# An antibody Fv against a Pseudomonas phage tail chaperone-like protein

The target was a phage tail assembly chaperone-like domain-containing protein from Pseudomonas, and the sequence used may represent a single domain of it.

Target sequence: MNDVSIDVFPSLIPSKEGLELLEWSSIRVRRDQLLRETDHTQVQDCPLSDVQRTQAAAYRKLLRDVPQDVGDPFTVVWPEMPAFLQYSK

Starting antibody Fv: VH: QVQLVESGGGVVQPGRSLRLSCASSGFTIGNYPMHWVRQPPGKGLEWVAFITYSGTYQYYSDSVKGRFTISRDNSKNTVYLQMNSLRAEDTALYYCARFVYGSIRSIKEAYWGQGTLVTVSS VL: EIVLTQSPSSLSASVQDRVTITCRASQVINSNLAWFQQKPGKAPKLLIYAASNLQSGVPSRFRGSGSGTDFTLTISSLQPEDFATYYCQQALNFPLTFGGGTKVDIK

In silico complex, binder last:
Amino acid sequence: MNDVSIDVFPSLIPSKEGLELLEWSSIRVRRDQLLRETDHTQVQDCPLSDVQRTQAAAYRKLLRDVPQDVGDPFTVVWPEMPAFLQYSK
Amino acid sequence: QVQLVESGGGVVQPGRSLRLSCASSGFTIGNYPMHWVRQPPGKGLEWVAFITYSGTYQYYSDSVKGRFTISRDNSKNTVYLQMNSLRAEDTALYYCARFVYGSIRSIKEAYWGQGTLVTVSS
Amino acid sequence: EIVLTQSPSSLSASVQDRVTITCRASQVINSNLAWFQQKPGKAPKLLIYAASNLQSGVPSRFRGSGSGTDFTLTISSLQPEDFATYYCQQALNFPLTFGGGTKVDIK
């Protein structure tokens, strides 16, 4: 999605700090969404192999670390979701 | 394996438009910020544009601002470069690139496509 | 904009020669510099990141050094596959910029 017009007064352009805060907010929303989409992998009765459980846990740890490890929100890279969790939707 | 394939290049007259596409395979493009870099024949590399993983923010070189638009469709694993008001100096091989930065702002990992040639001549 | 000035723009060398290429930044960029190799008809290949770190799979004859504004790529013993054009590159600030390139030809 392109950087569309800011819903602030037309004569105001967001500061670099303001754009960074907005991007950090978007990063946290995505991290939380991906964690929610994989919460089911953390319950005991989920029908996953031990390898799949380990992969899901590792992926979720990487997700939790994304906002903490990134000093520049514009160059964020996301971890790859394990294949068994992709395309289930 | 990671692949990037550019398409949409061709020969056009000055003032016309072209849309370049960059299709990815072997990775989820929506996890990465993406770049376009061009190289005029026989000349050096010139960075063109950048887009964040979500597509929310874009940055452009001064030579293309106002004429080129980078965009992405993460559901199609594709990045685009819309090139309007083309000029002779836009003639170049256009690369799509995936750059990953280390803990400092230095590219630590780079994947490039093979490029698509854009020729702007009357 | 950070301008990167490479020198020389071209050089001729023999196999086994020691080759040195310099890159000077128009402002301090600390260690935020990469080196790319490009052979004719091919996309660039990352050799060195963060001024001095060798990318995986790059032969140890390549060495990057420098910090601040002055950087050097050294090839300690030139091999036939090293004849290419070399670019320095910074991503500290937008716009990303490349040096003008140094073409290394066989003598």

The site on the target combined helical residues, including Leu19, Glu23 and Arg30, with a loop in which the uncharged run Phe74, Thr75, Val76, Val77 and Trp78 lay between the acidic Asp72 and Glu80. The starting antibody met this surface through its three VH complementarity-determining regions (CDRs).

Antibody residues are marked VH or VL, and all others belong to the target. Numbering is sequential along each chain. Each mutant was made from the baseline, the best design up to that point, and compared with it. All structures and effects described here were computed, and none was confirmed by experiment.

## CDR-H1 and CDR-H2 along the target loop

The pair VH Y32D/Y57M was predicted to destabilize the complex severely. In the starting design, VH Tyr32 lay against the target's Val77, while VH Tyr57 covered Leu19, Glu23 and Phe74. The mutant could not be placed reliably on the target, so its contacts were unknown. A carboxylate beside a valine and a flexible methionine in place of a broad ring were both plausible liabilities, but their effects could not be separated.

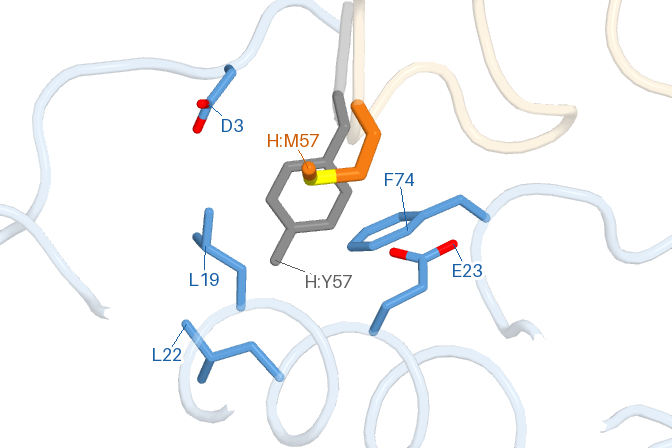
VH Y57M overlaid on the earlier pose near target Leu19, Glu23 and Phe74, with the old side chain in gray, the new one in orange and target residues in blue. The close-ups each come from a single predicted structure, whose polar contacts are dashed; only those that persist from model to model count as bonds in the text.

With VH T52N, predicted affinity was higher. The threonine had rested against Phe74, and the asparagine kept that contact while adding a hydrogen bond to Glu23. An amide reaches farther than a threonine hydroxyl and readily donates to a carboxylate, which may explain the gain. Elsewhere, VH Asn31 lost its hydrogen bond to Arg30 and VH Tyr57 came away from Leu19. This mutant became the baseline.

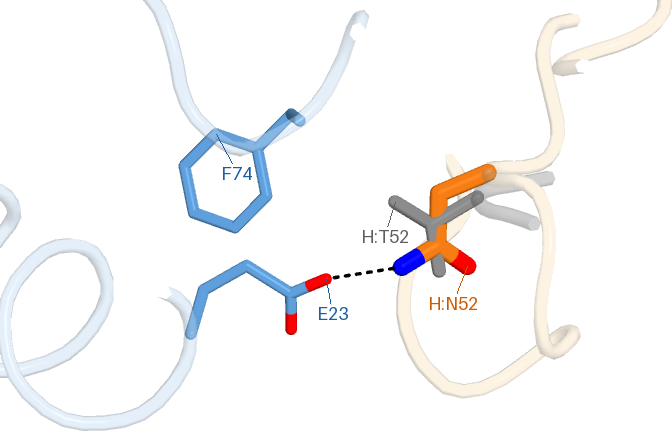
VH T52N beside target Glu23 and Phe74.

VH F27L/F50I was predicted to weaken binding greatly and was dropped. VH Phe50 had packed against Phe74 and Thr75, which the isoleucine only grazed. VH Phe27 had just brushed Glu80, and the leucine found no lasting partner. The changes spread: VH Thr28 lost a hydrogen bond to Glu80, VH Val100 left Val77, and VH Arg105 traded its salt bridge with Asp72 for a hydrogen bond to the Gly71 backbone. Poorer packing at VH position 50 was one likely cause, although VH Phe27 may also have supported the shape of CDR-H1.

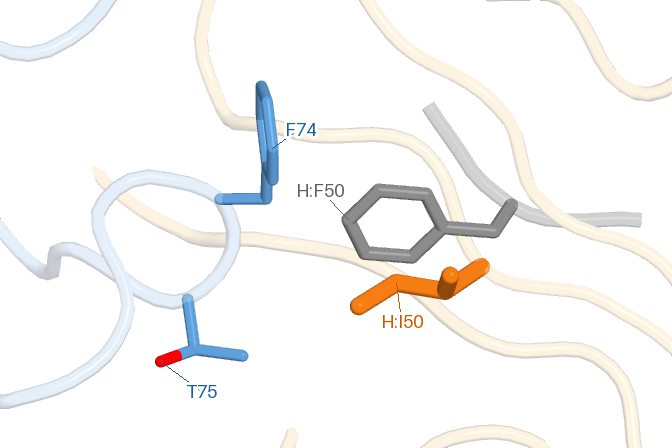
VH F50I with target Phe74 and Thr75.

The single mutation VH N31P was predicted to be very harmful. VH Asn31 had formed a backbone-to-backbone hydrogen bond with Trp78, packed against that residue and hydrogen-bonded to Glu80. No dependable bound structure emerged for the mutant. Proline has no polar side chain or backbone NH, and its ring restricts the main chain, so it probably kept CDR-H1 from lining up with the target loop.

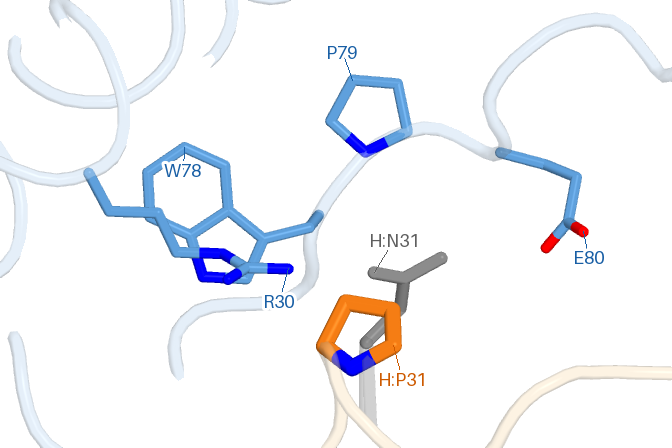
VH N31P superimposed on the earlier pose, with target Arg30, Trp78 and Glu80.

## CDR-H3 and the stretch from Gln68 to Thr75

VH Y101F/S103R was predicted to strengthen binding. VH Phe101 sat against Thr75 as the tyrosine had, so that contact did not need the hydroxyl. VH Ser103 had made no persistent contact, whereas the arginine hydrogen-bonded to the backbone of Gln68. A long side chain tipped with hydrogen-bond donors suits an exposed carbonyl beyond the reach of serine. This was an attractive explanation, but neither mutation was tested alone. Both joined VH T52N in the baseline.

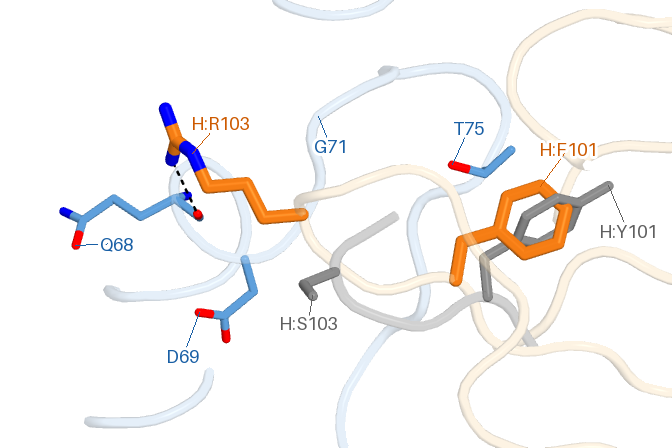
VH Y101F/S103R with target Gln68, Asp69, Gly71 and Thr75.

## The surface from Phe74 to Glu80

Predicted affinity was far lower for VH P33V/N52G. In the baseline, VH Pro33 nestled against Thr75 and Val77, and VH Asn52 touched Phe74 while hydrogen-bonding to Glu23. The mutant's position on the target was too uncertain for contacts to be read. Removing a proline and introducing a glycine both give a backbone more freedom, so the pair may have loosened two neighboring CDRs at once.

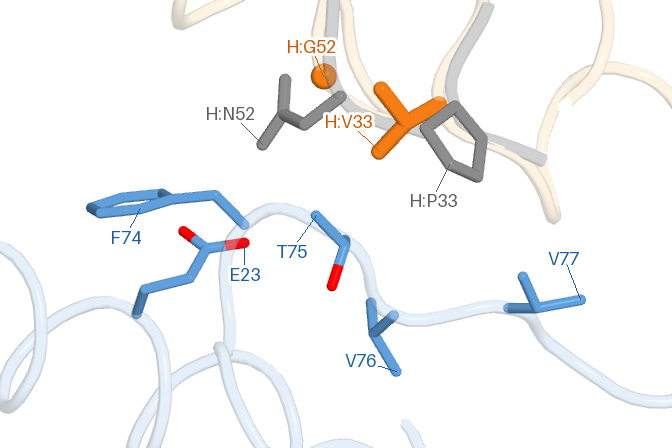
VH P33V/N52G laid over the earlier pose, with target Glu23, Phe74, Thr75 and Val77.

VH Y53V/R105N was predicted to destabilize the complex markedly. VH Tyr53 had spanned Arg30 on the helix and Val76 and Trp78 on the loop, but valine reached only Trp78. VH Asn105 could not reproduce the arginine's salt bridge with Asp72 and merely skimmed that residue and Gly71. New hydrogen bonds to Arg30, from the VH Gly30 backbone and from VH Asn31, did not compensate. Both replacements seemed too short for their sites, though either could have accounted for most of the loss.

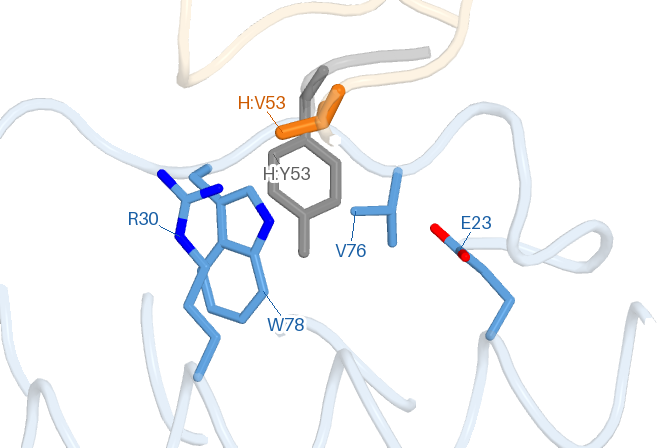
VH Y53V among target Glu23, Arg30, Val76 and Trp78.

The combination VH N31I/F101T was predicted to be harmless but no improvement. VH Ile31 kept the backbone pairing and packing with Trp78, and it leaned on Glu80 instead of hydrogen-bonding to it. VH Thr101 made the opposite exchange, replacing packing on Thr75 with a hydrogen bond. The backbones of VH Gly102 and VH Arg103 paired with those of Gly71 and Asp69, respectively, and VH Arg105 gave up the Asp72 salt bridge for the Gly71 backbone. VH Thr28 lost its backbone hydrogen bond to Glu80. Gains and losses apparently balanced, and the baseline stayed as it was.

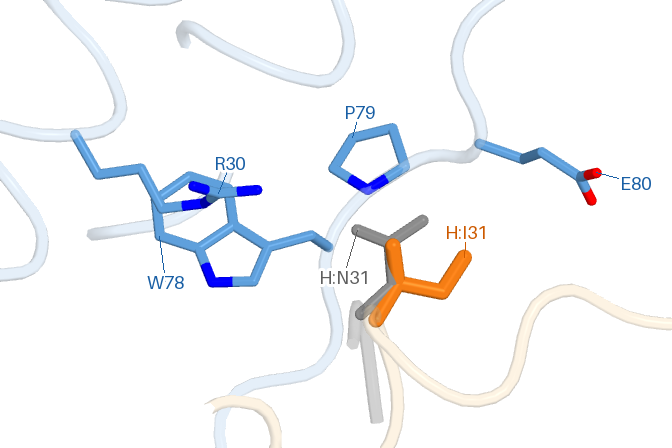
VH N31I with target Arg30, Trp78, Pro79 and Glu80.

VH F27Y/Y32W was predicted to weaken binding sharply. The mutated residues' own contacts did not explain this, since VH Tyr27 still only brushed Glu80 and VH Trp32 still lay on Val77. Around them, VH Asn31 gained a hydrogen bond to Arg30, but packing was lost between VH Phe50 and Thr75, VH Tyr53 and Val76, and VH Val100 and Val77. The added bulk may have nudged neighboring residues out of place, a risk even when one aromatic residue replaces another.

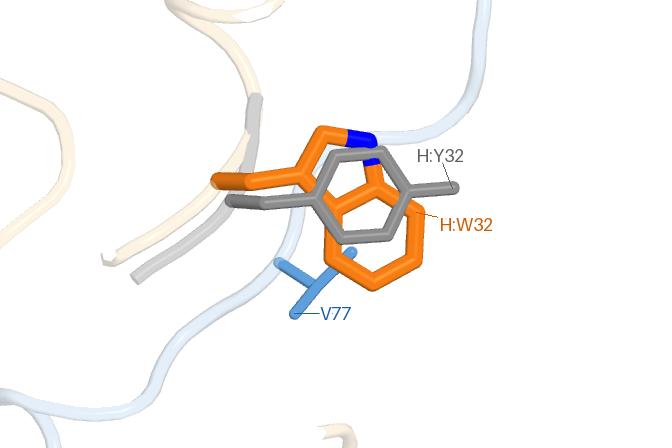
VH Y32W next to target Val77.

For VH N31W together with VL F94H, predicted affinity was much lower. VH Trp31 preserved the backbone pairing with Trp78 and packed against Leu34, Trp78 and Glu80, without the asparagine's hydrogen bond to Glu80. VH Tyr32 gained a bond to that glutamate, but VH Thr28 stopped hydrogen-bonding to it, and VH Arg103 lost its bond to Gln68. VL Phe94 had lightly touched Thr75, and the histidine made similarly faint contact with Asp72. The large indole may have won its extra packing at its neighbors' expense, although the VL mutation could have contributed.

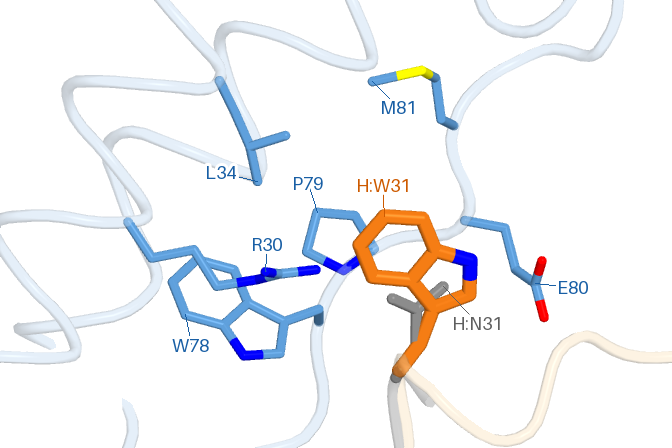
VH N31W with target Arg30, Leu34, Trp78 and Glu80.

## Thr75 and the antibody's outer positions

VH Y59L/F101I was predicted to stabilize the complex and was carried into the baseline. Neither residue at VH position 59 engaged the target consistently, and VH Ile101 packed against Thr75 as phenylalanine had. The differences lay nearby: VL Phe94 settled onto Thr75, the VH Arg103 backbone paired with that of Asp69, and VH Arg105 exchanged its Asp72 salt bridge for a hydrogen bond to the Gly71 backbone. A more compact side chain at VH position 101 may have let CDR-H3 approach more closely. The earlier threonine mutant had shown a similar CDR-H3 arrangement, but isoleucine also retained nonpolar packing.

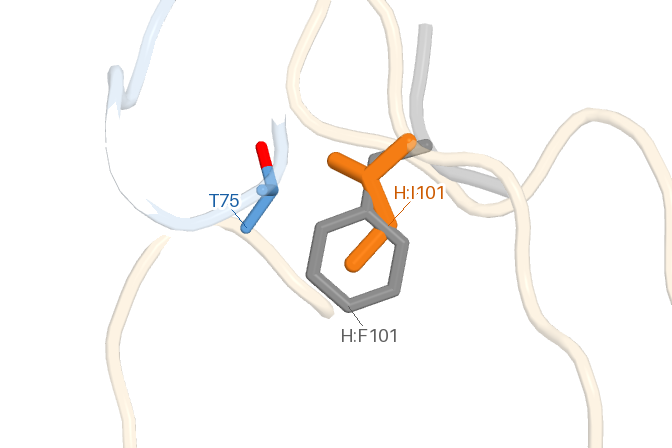
VH F101I beside target Thr75.

The reversion VH L59Y, combined with VL N53S, left predicted affinity essentially unchanged, and the baseline was retained. Neither position had a stable contact with the target before or after. Because tyrosine returned at no evident cost, the preceding gain seemed more likely to have come from VH Ile101.

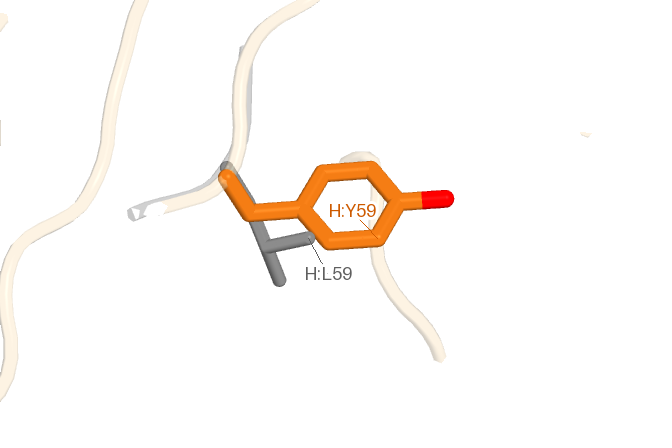
VH L59Y in the mutant that also carried VL N53S, with no target residue near enough to show.

Pairing VH L59Y with VL S31N was predicted to be neutral, and this mutant was not adopted either. Serine and asparagine at VL position 31 both lacked a lasting target contact, as did either residue at VH position 59. This supported the same reading of VH Ile101, with the caveat that each reversion came with a VL mutation.

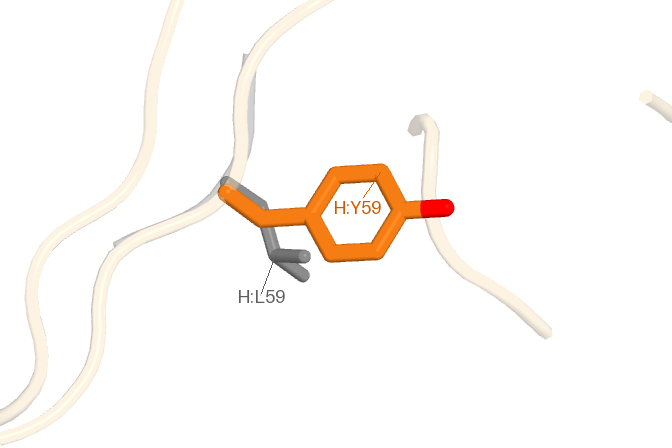
VH L59Y in the mutant that also carried VL S31N, with no target residue within drawing range.

## Around Glu23, Phe74 and Trp78

VH Y57D/I101V was predicted to be strongly harmful. VH Asp57 still touched Phe74, as the tyrosine had, but it brought a negative charge close to Glu23. VH Val101, one carbon smaller than isoleucine, scarcely reached Thr75, and VH Phe50 also lost its packing there. Charge repulsion and thinner coverage of Thr75 were both credible causes. Unlike the similarly sized threonine, valine could offer no side-chain hydrogen bond in return.

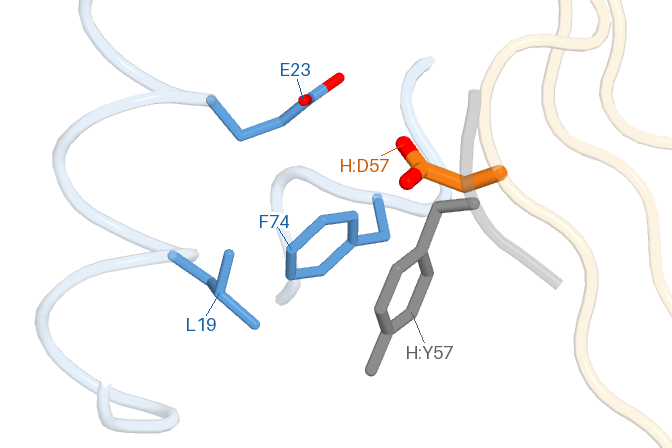
VH Y57D with target Leu19, Glu23 and Phe74.

VH N31G/F50P was predicted to weaken binding by a wide margin. VH Gly31 kept the backbone pairing with Trp78 but had no side chain to pack against it or bond to Glu80. VH Pro50 lost the phenylalanine's hold on Phe74 and Thr75. Although VH Asn52 gained packing on Phe74, VH Thr28 lost a hydrogen bond to Glu80, VH Pro33 left Val77 and VL Phe94 left Thr75. Stripping side-chain contacts from both ends of the uncharged run probably did the damage, perhaps compounded by backbone distortion.

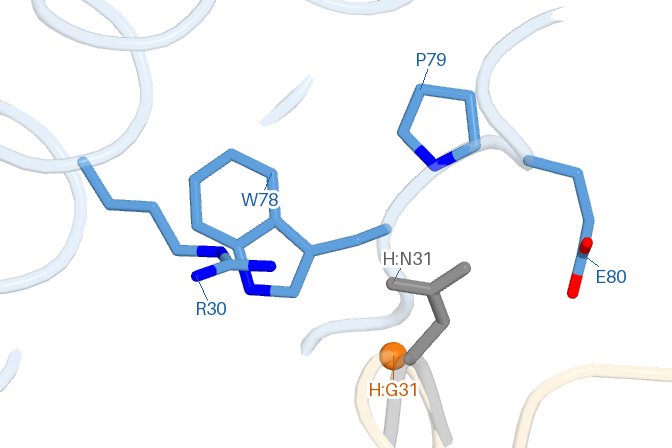
VH N31G with target Arg30, Trp78, Pro79 and Glu80.

## The interface as a whole

The best design carried VH T52N/Y59L/Y101I/S103R and an unchanged VL. Its predicted affinity was far higher than that of the starting antibody, and its interface was modelled with confidence.

Final sequence: VH: QVQLVESGGGVVQPGRSLRLSCASSGFTIGNYPMHWVRQPPGKGLEWVAFINYSGTYQLYSDSVKGRFTISRDNSKNTVYLQMNSLRAEDTALYYCARFVIGRIRSIKEAYWGQGTLVTVSS VL: EIVLTQSPSSLSASVQDRVTITCRASQVINSNLAWFQQKPGKAPKLLIYAASNLQSGVPSRFRGSGSGTDFTLTISSLQPEDFATYYCQQALNFPLTFGGGTKVDIK

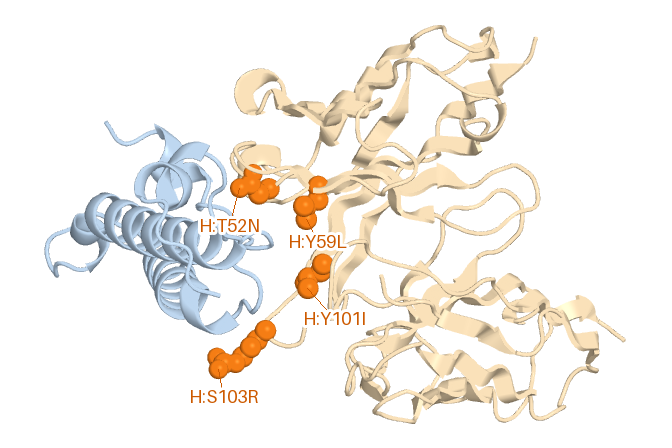
The whole final complex, with the target in pale blue, the antibody in pale orange and the side chains that differ from the start as orange spheres.

The predictions favored close coverage of the target loop from Phe74 to Trp78. Aromatic rings supplied much of it: VH Phe50 on Phe74 and Thr75, VH Tyr57 on Phe74, and VH Tyr53 across Arg30, Val76 and Trp78. VH Tyr32, VH Pro33 and VH Val100 surrounded Val77, while a medium-sized hydrophobic residue, VH Ile101, joined VL Phe94 on Thr75.

At the edges, the predictions favored hydrogen bonds, often to the target backbone. VH Thr28 held Glu80, and VH position 31 did best with a moderately sized residue able to pair with Trp78. At the other end, VH Gly102, VH Arg103 and VH Arg105 engaged the main chain at Gln68, Asp69 and Gly71, and the Asp72 salt bridge appeared dispensable. Asparagine was preferred to threonine at VH position 52, although its bond to Glu23 was not among the final design's steady contacts.

The predictions argued against proline at VH position 31. With less certainty, because those mutations came in pairs, they also disfavored shrinking the aromatic residues of CDR-H2, adding bulk to CDR-H1, loosening either loop, and placing an acidic side chain beside the target's Glu23 or Val77.